Shaping a minibinder against a DUF4376 domain-containing protein

How does a small protein grip a surface crowded with negative charge? That was the problem posed by this site on a DUF4376 domain-containing protein from Gammaproteobacteria, where glutamates and aspartates lay among a few aromatic and aliphatic side chains. Carboxylates are comfortable in water, and a binder that covers them must make up for the water it displaces.

The target sequence was: MTATFSDIESAVEFVSSGDGMSEAYVDIQTGAIFYVDDVVEEEVPEDLYENSRYISLPGKYDLGLDKNTAIQFVAENLPAQLELAYEIFSKKGAYRRFKDFLNASDKLEAWYSYEERALRDAIIEWCQENNVPFSEAV

The starting binder, 66 residues long, was: MSLRERLRELAERAEGGNTSVLREFPPDNFSAALRILRYGDFSRNQKRLLIIALIYYARREAAAAQ

Predicted starting complex, target first:
Amino acid sequence: MTATFSDIESAVEFVSSGDGMSEAYVDIQTGAIFYVDDVVEEEVPEDLYENSRYISLPGKYDLGLDKNTAIQFVAENLPAQLELAYEIFSKKGAYRRFKDFLNASDKLEAWYSYEERALRDAIIEWCQENNVPFSEAV
Amino acid sequence: MSLRERLRELAERAEGGNTSVLREFPPDNFSAALRILRYGDFSRNQKRLLIIALIYYARREAAAAQ
Repeated sequence: MTATFSDIESAVEFVSSGDGMSEAYVDIQTGAIFYVDDVVEEEVPEDLYENSRYISLPGKYDLGLDKNTAIQFVAENLPAQLELAYEIFSKKGAYRRFKDFLNASDKLEAWYSYEERALRDAIIEWCQENNVPFSEAV
Repeated sequence: MSLRERLRELAERAEGGNTSVLREFPPDNFSAALRILRYGDFSRNQKRLLIIALIYYARREAAAAQ
């Protein structure tokens, strides 16, 4: 039995949201995913960290999804505004201002679709490189 | 109360220290809840807590479907 893509995607979101304190491991033999977090009150296998069947799942940052993804989106969809995008990402709180900019340009939904596709592709590539099988079942 | 409002209230209660509520949250639609937390105006910690609630919900659904 294997994990579904949806399960892995949700786990990647979990790891990404924990600011380095949240971990997820997929058992490549059963497809089960185990979560490690101060708030998660669930038992994990005693050999979670010693057994190679349990593979640590990445966060979005580990997959290379960063400000360069956003810059590339602007280069492709709003090239006249590329310098503004660089200015947005030169300071703290960039993603809020980026979303406001995209909303004003009627590109916010296009960005969400772009980001979703970039994440999907990165997860698929990562799983292939790390020998983590998954199914496309919903 | 809308699903968005329920998710915001849940996140605020969990941040206030009442994390047991995460185990009991019944989203009307799992996919809708995931999209709301991903694209909604939630902090990273709020997103983390909401994803935990969705994990607990998915596990209850799997157990119930036996």

All the structures and outcomes that follow came from computation, so they are plausible predictions that no measurement has verified. The starting binder served as the first lead, and each design was made from the current lead and compared with it.

1. With R38->L and L49->V in the binder, the complex was predicted to form less readily. In the current lead, R38 on helix 3 formed salt bridges with target E9 and E13, while L49 on helix 4 rested against target V39. The mutant could not be placed reliably on the target, so lost charge pairing and a shorter hydrophobic reach were only plausible explanations.

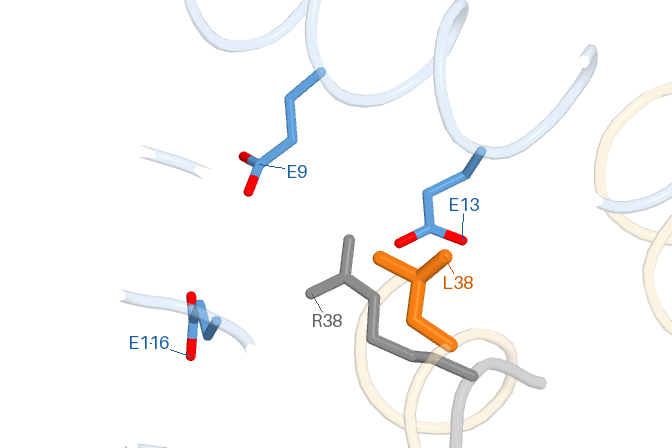
Binder R38->L is shown with the old side chain in gray, the new one in orange, and target E9, E13 and E116 in blue. Each close-up shows one of several predicted models, with close polar atoms joined by dashes; the description keeps to bonds found in a majority of the models.

2. D41->K and R59->T gave what was likely a poorer binder than the current lead. Binder D41, in a loop, had paired with target R96, and R59 on helix 4 had paired with target E42 and hydrogen-bonded to the backbone of target I33. No dependable structure emerged, but lysine would face a like charge, and threonine would probably fall short of both partners.

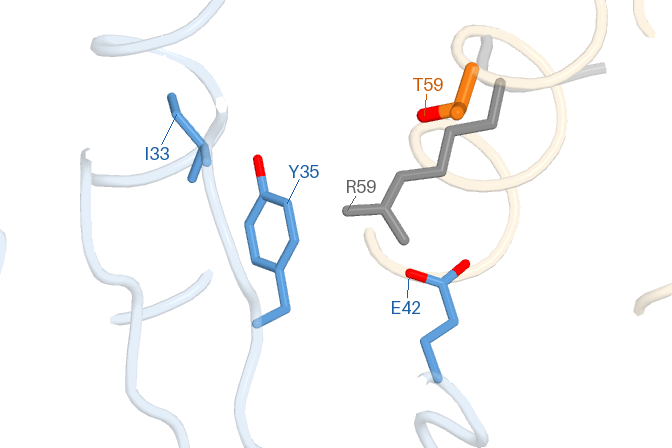
Binder R59->T is shown near target I33, Y35 and E42, with the variant laid onto the earlier design's pose.

3. The design carrying R48->E and I52->V was expected to bind more weakly than the current lead. On helix 4, R48 had formed a salt bridge with target D37, and I52 had nestled against target F14, V39 and V40. The new arrangement was uncertain, although an acid beside an aspartate and a smaller side chain on a hydrophobic patch could each have hurt.

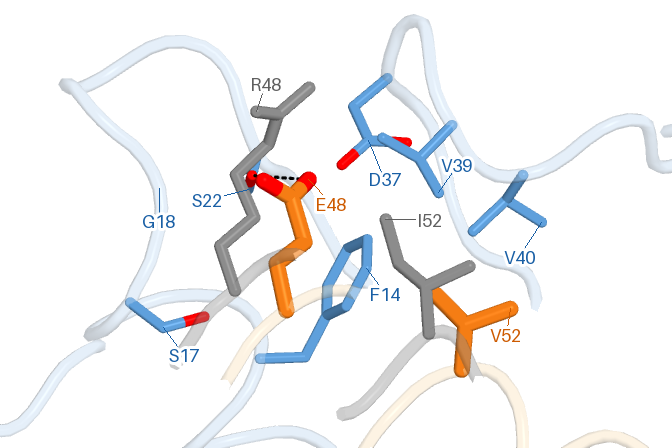
Binder R48->E and I52->V appear with target F14, S17, D37, V39 and V40.

4. When the binder took R38->L together with K47->R, the complex was predicted to form less readily. Binder K47, on helix 4, had only grazed target S17, whereas R38 had engaged target E9 and E13. The mutant's contacts could not be trusted, but a second setback involving R38 suggested that those salt bridges mattered.

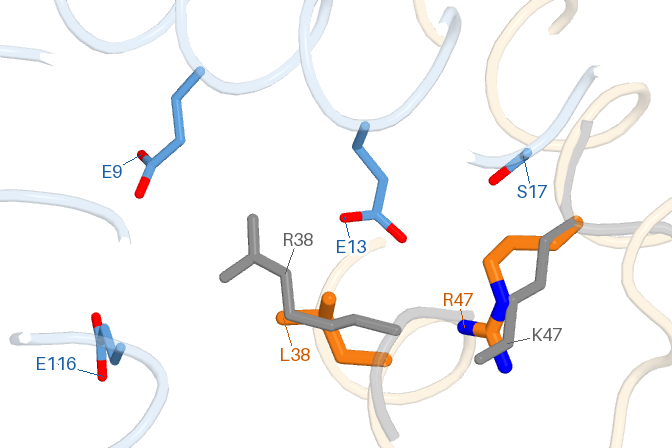
Binder R38->L and K47->R appear with target E9, E13, S17 and E116.

5. R44->P and A53->G, both on helix 4, left a binder likely on par with the current lead. R44 had brushed target S16, S17 and D19, and proline still brushed S17. Neither alanine nor glycine at position 53 made a lasting contact. Both new residues can unsettle a helix, but there was apparently little contact to lose. Neither mutation was kept.

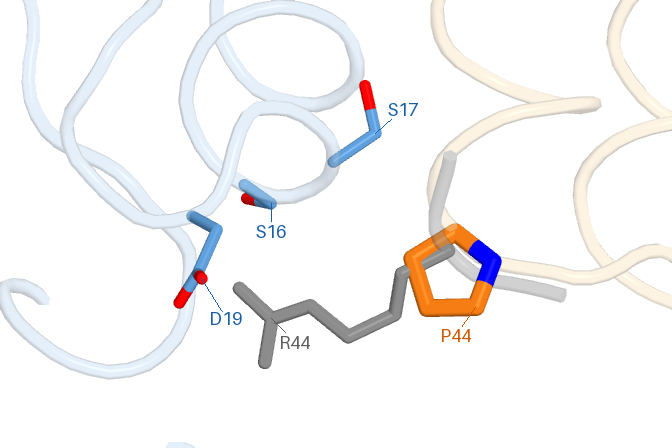
Binder R44->P is drawn beside target S16, S17 and D19.

6. One would have expected the L34->E and R59->L design to bind about as tightly as the current lead. On helix 3, glutamate turned a glancing contact with target S10 into a hydrogen bond. Leucine at binder position 59 still lay against target E42, but gave up the salt bridge and the hydrogen bond to the target I33 backbone. Gain and loss may have cancelled, and the lead stayed unchanged.

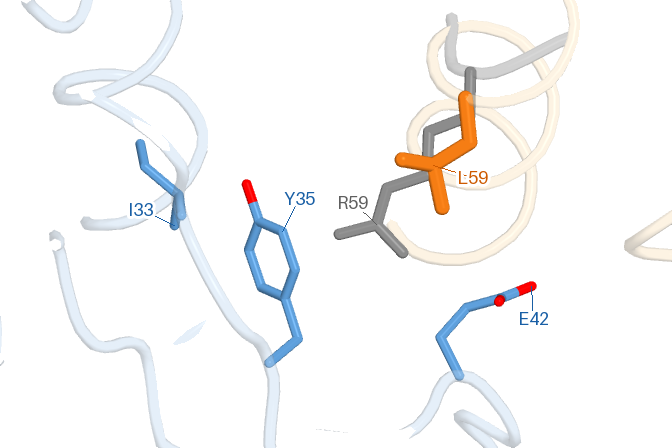
Binder R59->L is drawn beside target I33, Y35 and E42.

7. With Y39->I and R48->T, the modelled complex formed less readily. Binder Y39, on helix 3, had leaned on target Y112 and E116 and hydrogen-bonded to the latter, while R48 had met target S17 and D37. Isoleucine lacks the ring and hydroxyl, and threonine lacks the charge. Either loss could have mattered, but there was no reliable structure to inspect.

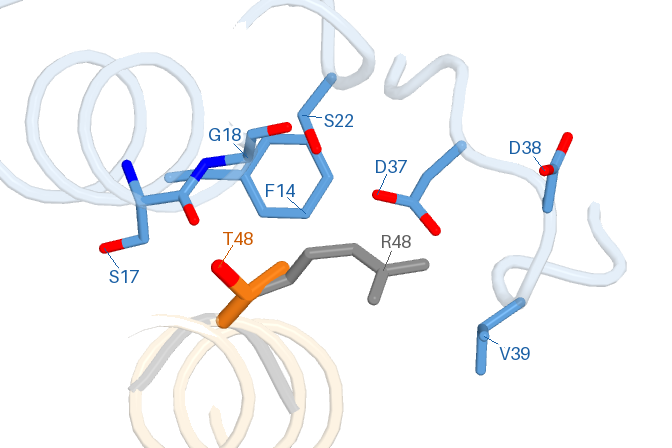
Binder R48->T, overlaid on the earlier design's pose, is shown with target F14, S17, D37 and V39.

8. Y39->L and R48->S likely made a poorer binder than the current lead. How it sat on the target remained unclear. Leucine could not reproduce the tyrosine's hydrogen bond to target E116, and a short, neutral serine could not replace the salt bridge to target D37.

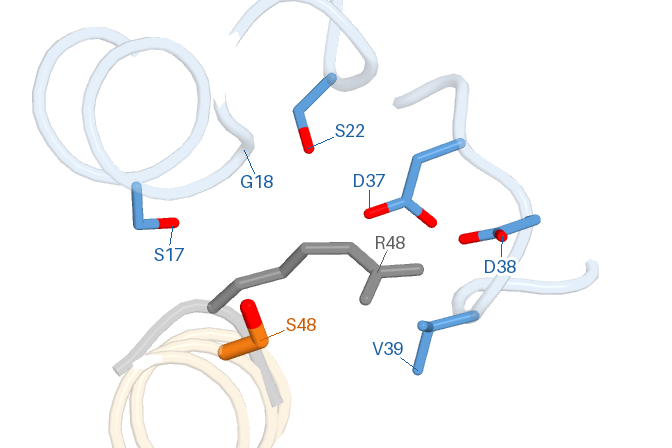
Binder R48->S appears among target S17, S22, D37 and D38.

9. The Y39->M and L49->W design was expected to hold the target more weakly than the current lead. It gave no trustworthy contacts. Flexible methionine may have been a poor substitute for a ring against target Y112 and E116, and tryptophan may have been too bulky where leucine had met target V39.

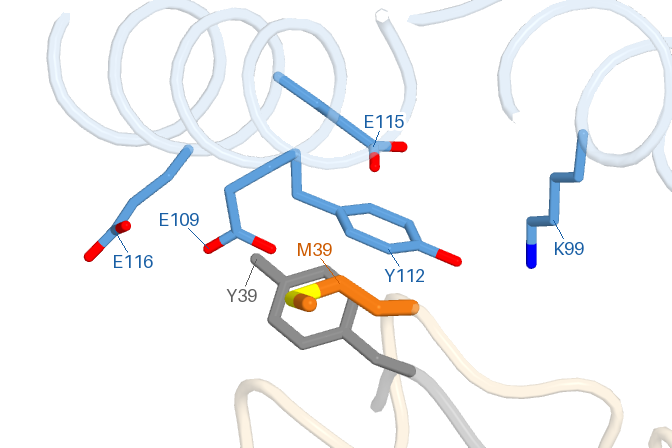
Binder Y39->M appears among target K99, Y112, E115 and E116.

10. After R48->Q and I51->M, the complex was predicted to assemble less readily. Binder I51, on helix 4, had sat against target E13 and F14. Glutamine kept some of arginine's reach but offered no charge to target D37, and methionine changed the shape presented to target F14. With the placement unresolved, neither could be singled out.

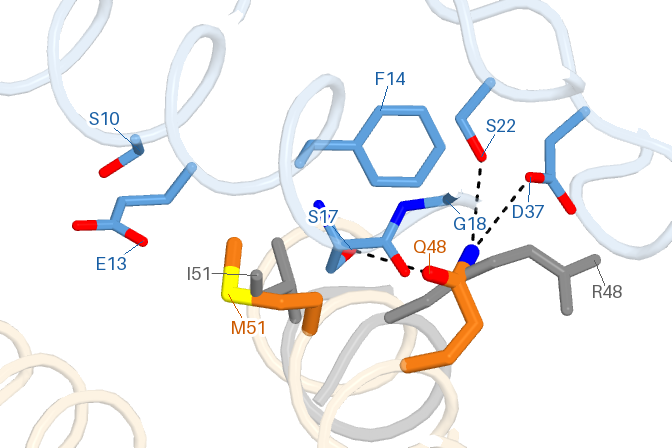
Binder R48->Q and I51->M are shown with target S10, E13, F14, S17 and D37.

11. Y39->R and R48->S yielded a binder likely inferior to the current lead. Arginine might seem a natural partner for target E116, but it replaced the ring that had met target Y112, while serine removed the charge facing target D37. No convincing geometry emerged, and the new charge apparently did not make up for the losses.

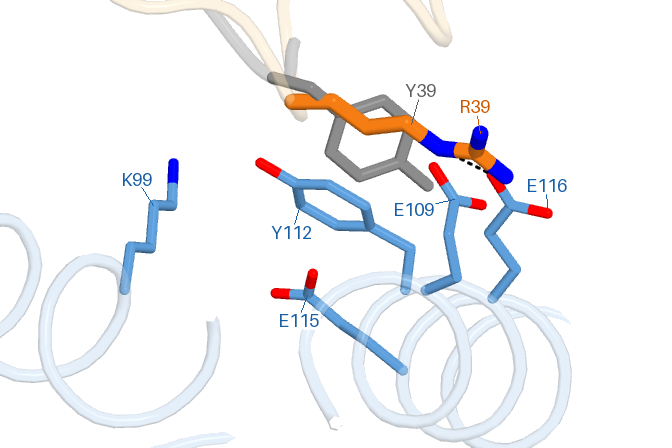
Binder Y39->R is shown with target K99, E109, Y112, E115 and E116.

12. The design with I52->L and Y56->F, both on helix 4, was expected to bind more tightly than the current lead. Leucine kept target F14 and V40 and exchanged target V39 for Y35. Phenylalanine gave up tyrosine's hydrogen bond to the target E41 backbone and settled against target Y35, V40 and E42. Elsewhere, binder R48 reached target F14 and binder I55 reached target S10, although binder R23 lost its salt bridge to target E41 and binder R38 approached the like charge of target K60. Better nonpolar packing probably outweighed these costs, and this design became the current lead.

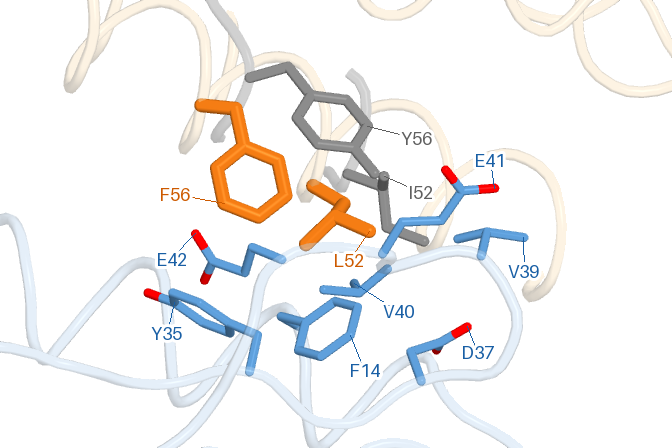
Binder I52->L and Y56->F are drawn with target F14, Y35, V39, V40, E41 and E42.

13. With R35->Y and R59->Q, the complex was predicted to form far more readily. Binder R35, on helix 3, had formed salt bridges with target E109 and E116, whereas tyrosine only skimmed target Y112 and E116. Glutamine lost the links to target I33 and E42 and just reached target Y35. Meanwhile, binder T19 gained contact with target V39, and binder R23 bonded to that residue's backbone and paired with target E42. Binder R48, L49 and L52 lost contact with target F14, V39 and Y35, respectively. These exchanges did not readily explain so large a gain. Both mutations were carried forward.

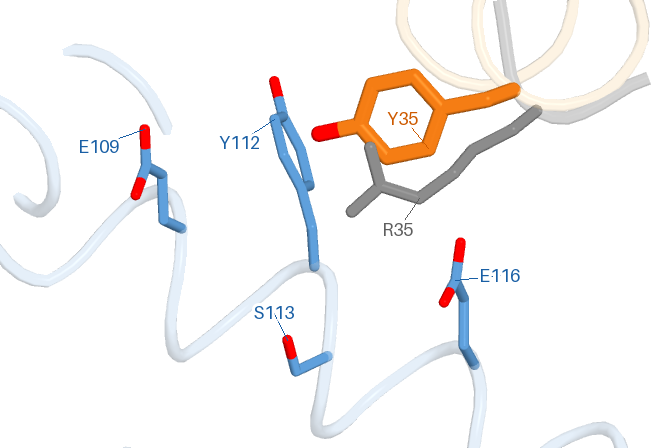
Binder R35->Y is drawn with target E109, Y112, S113 and E116.

14. Y39->D and I51->V likely made a far poorer binder than the current lead. Binder Y39 had lain against target Y112 and E116 and hydrogen-bonded to the Y112 backbone, while I51 had covered target S10, E13 and F14. The mutant could not be positioned with confidence. Aspartate was presumably repelled by the nearby glutamates, and valine may have left a gap.

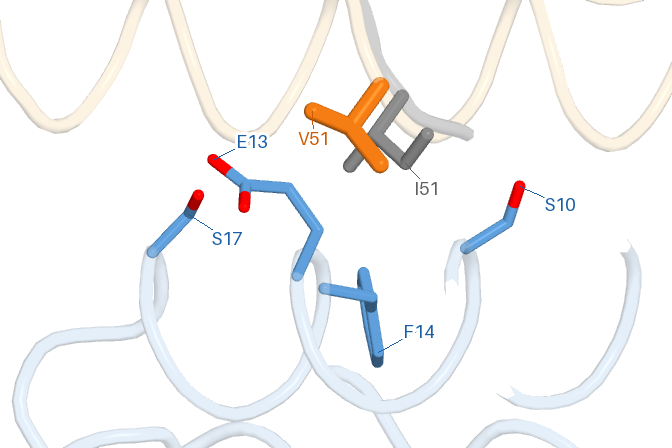
Binder I51->V appears beside target S10, E13, F14 and S17.

15. One would have expected the binder carrying Y35->R and Q59->M to bind more tightly than the current lead. The restored arginine lay along target E116 and regained its salt bridges to target E109 and E116. Methionine pressed against target Y35, which glutamine had hardly reached, and its flexible, sulfur-containing side chain plausibly suited that aromatic ring. This design became the current lead. It differed from design 12 only by R59->M, which isolated the advantage of methionine over arginine in that background.

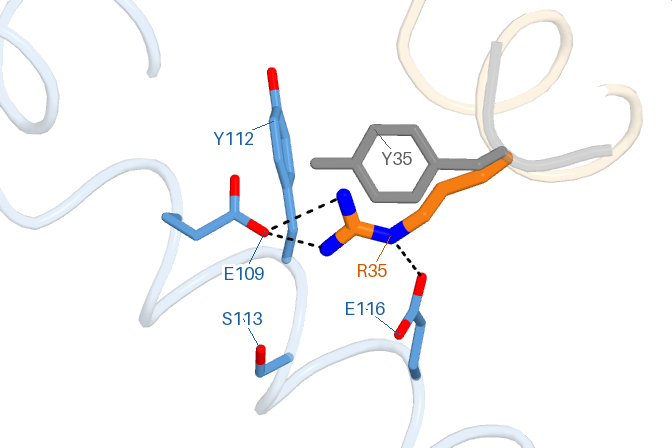
Binder Y35->R appears beside target E109, Y112, S113 and E116.

16. When helix 4 took I55->V and A58->R, the complex was predicted to form far less readily. Binder I55 had touched both target F14 and Y35, but valine kept only Y35. Where alanine had grazed target D7, arginine formed a salt bridge with it and a hydrogen bond to target S6. Binder F30 and L34 also gained contact with target S10, as did binder L52 with target V40. Losing the F14 contact may have outweighed all of this, though the mutations were not tested apart. Neither was kept.

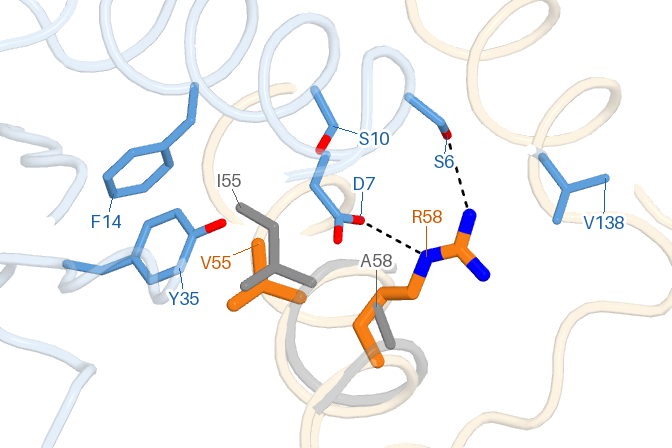
Binder I55->V and A58->R are shown with target S6, D7, S10, F14 and Y35.

The best overall was design 15, predicted to be far better than the starting binder, from which it differed by I52->L, Y56->F and R59->M.

Its sequence was: MSLRERLRELAERAEGGNTSVLREFPPDNFSAALRILRYGDFSRNQKRLLILALIFYAMREAAAAQ

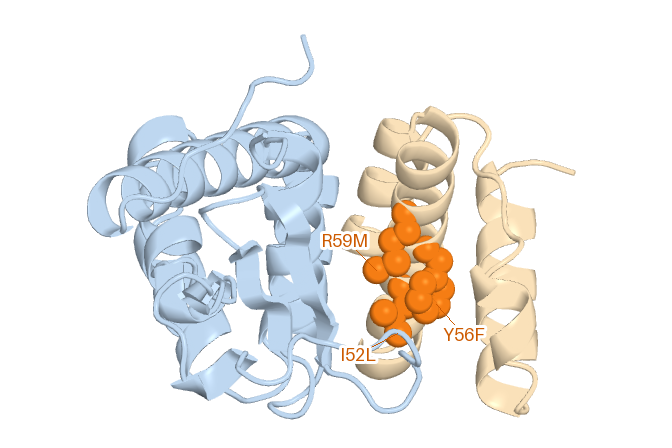
The whole final complex is shown with the target in pale blue, the binder in pale orange, and the side chains that differ from the start as orange spheres.

So what did this target want? The predictions favored a nonpolar face on binder helix 4, with I51, L52 and I55 around target F14, F56 against target V40, and I55 and M59 against target Y35. Around that face, they favored arginines with acidic partners: binder R38 with target E9 and E13, R48 with target D37, and R35 with target E109 and E116. Binder R23 and R44 added salt bridges to target E42 and D19. At binder position 39, the preferred residue was tyrosine, which offered both a ring and hydrogen bonds near target Y112, E115 and E116.

The predictions disfavored designs that replaced binder R38, Y39, R48 or L49, put acids at positions 39 or 48, or shrank positions 51, 52 or 55 to valine, although each warning rested on paired mutations. Nor did they reward positive charge everywhere. Even on this acidic surface, binder position 59 was better served by methionine against a ring than by arginine in a salt bridge.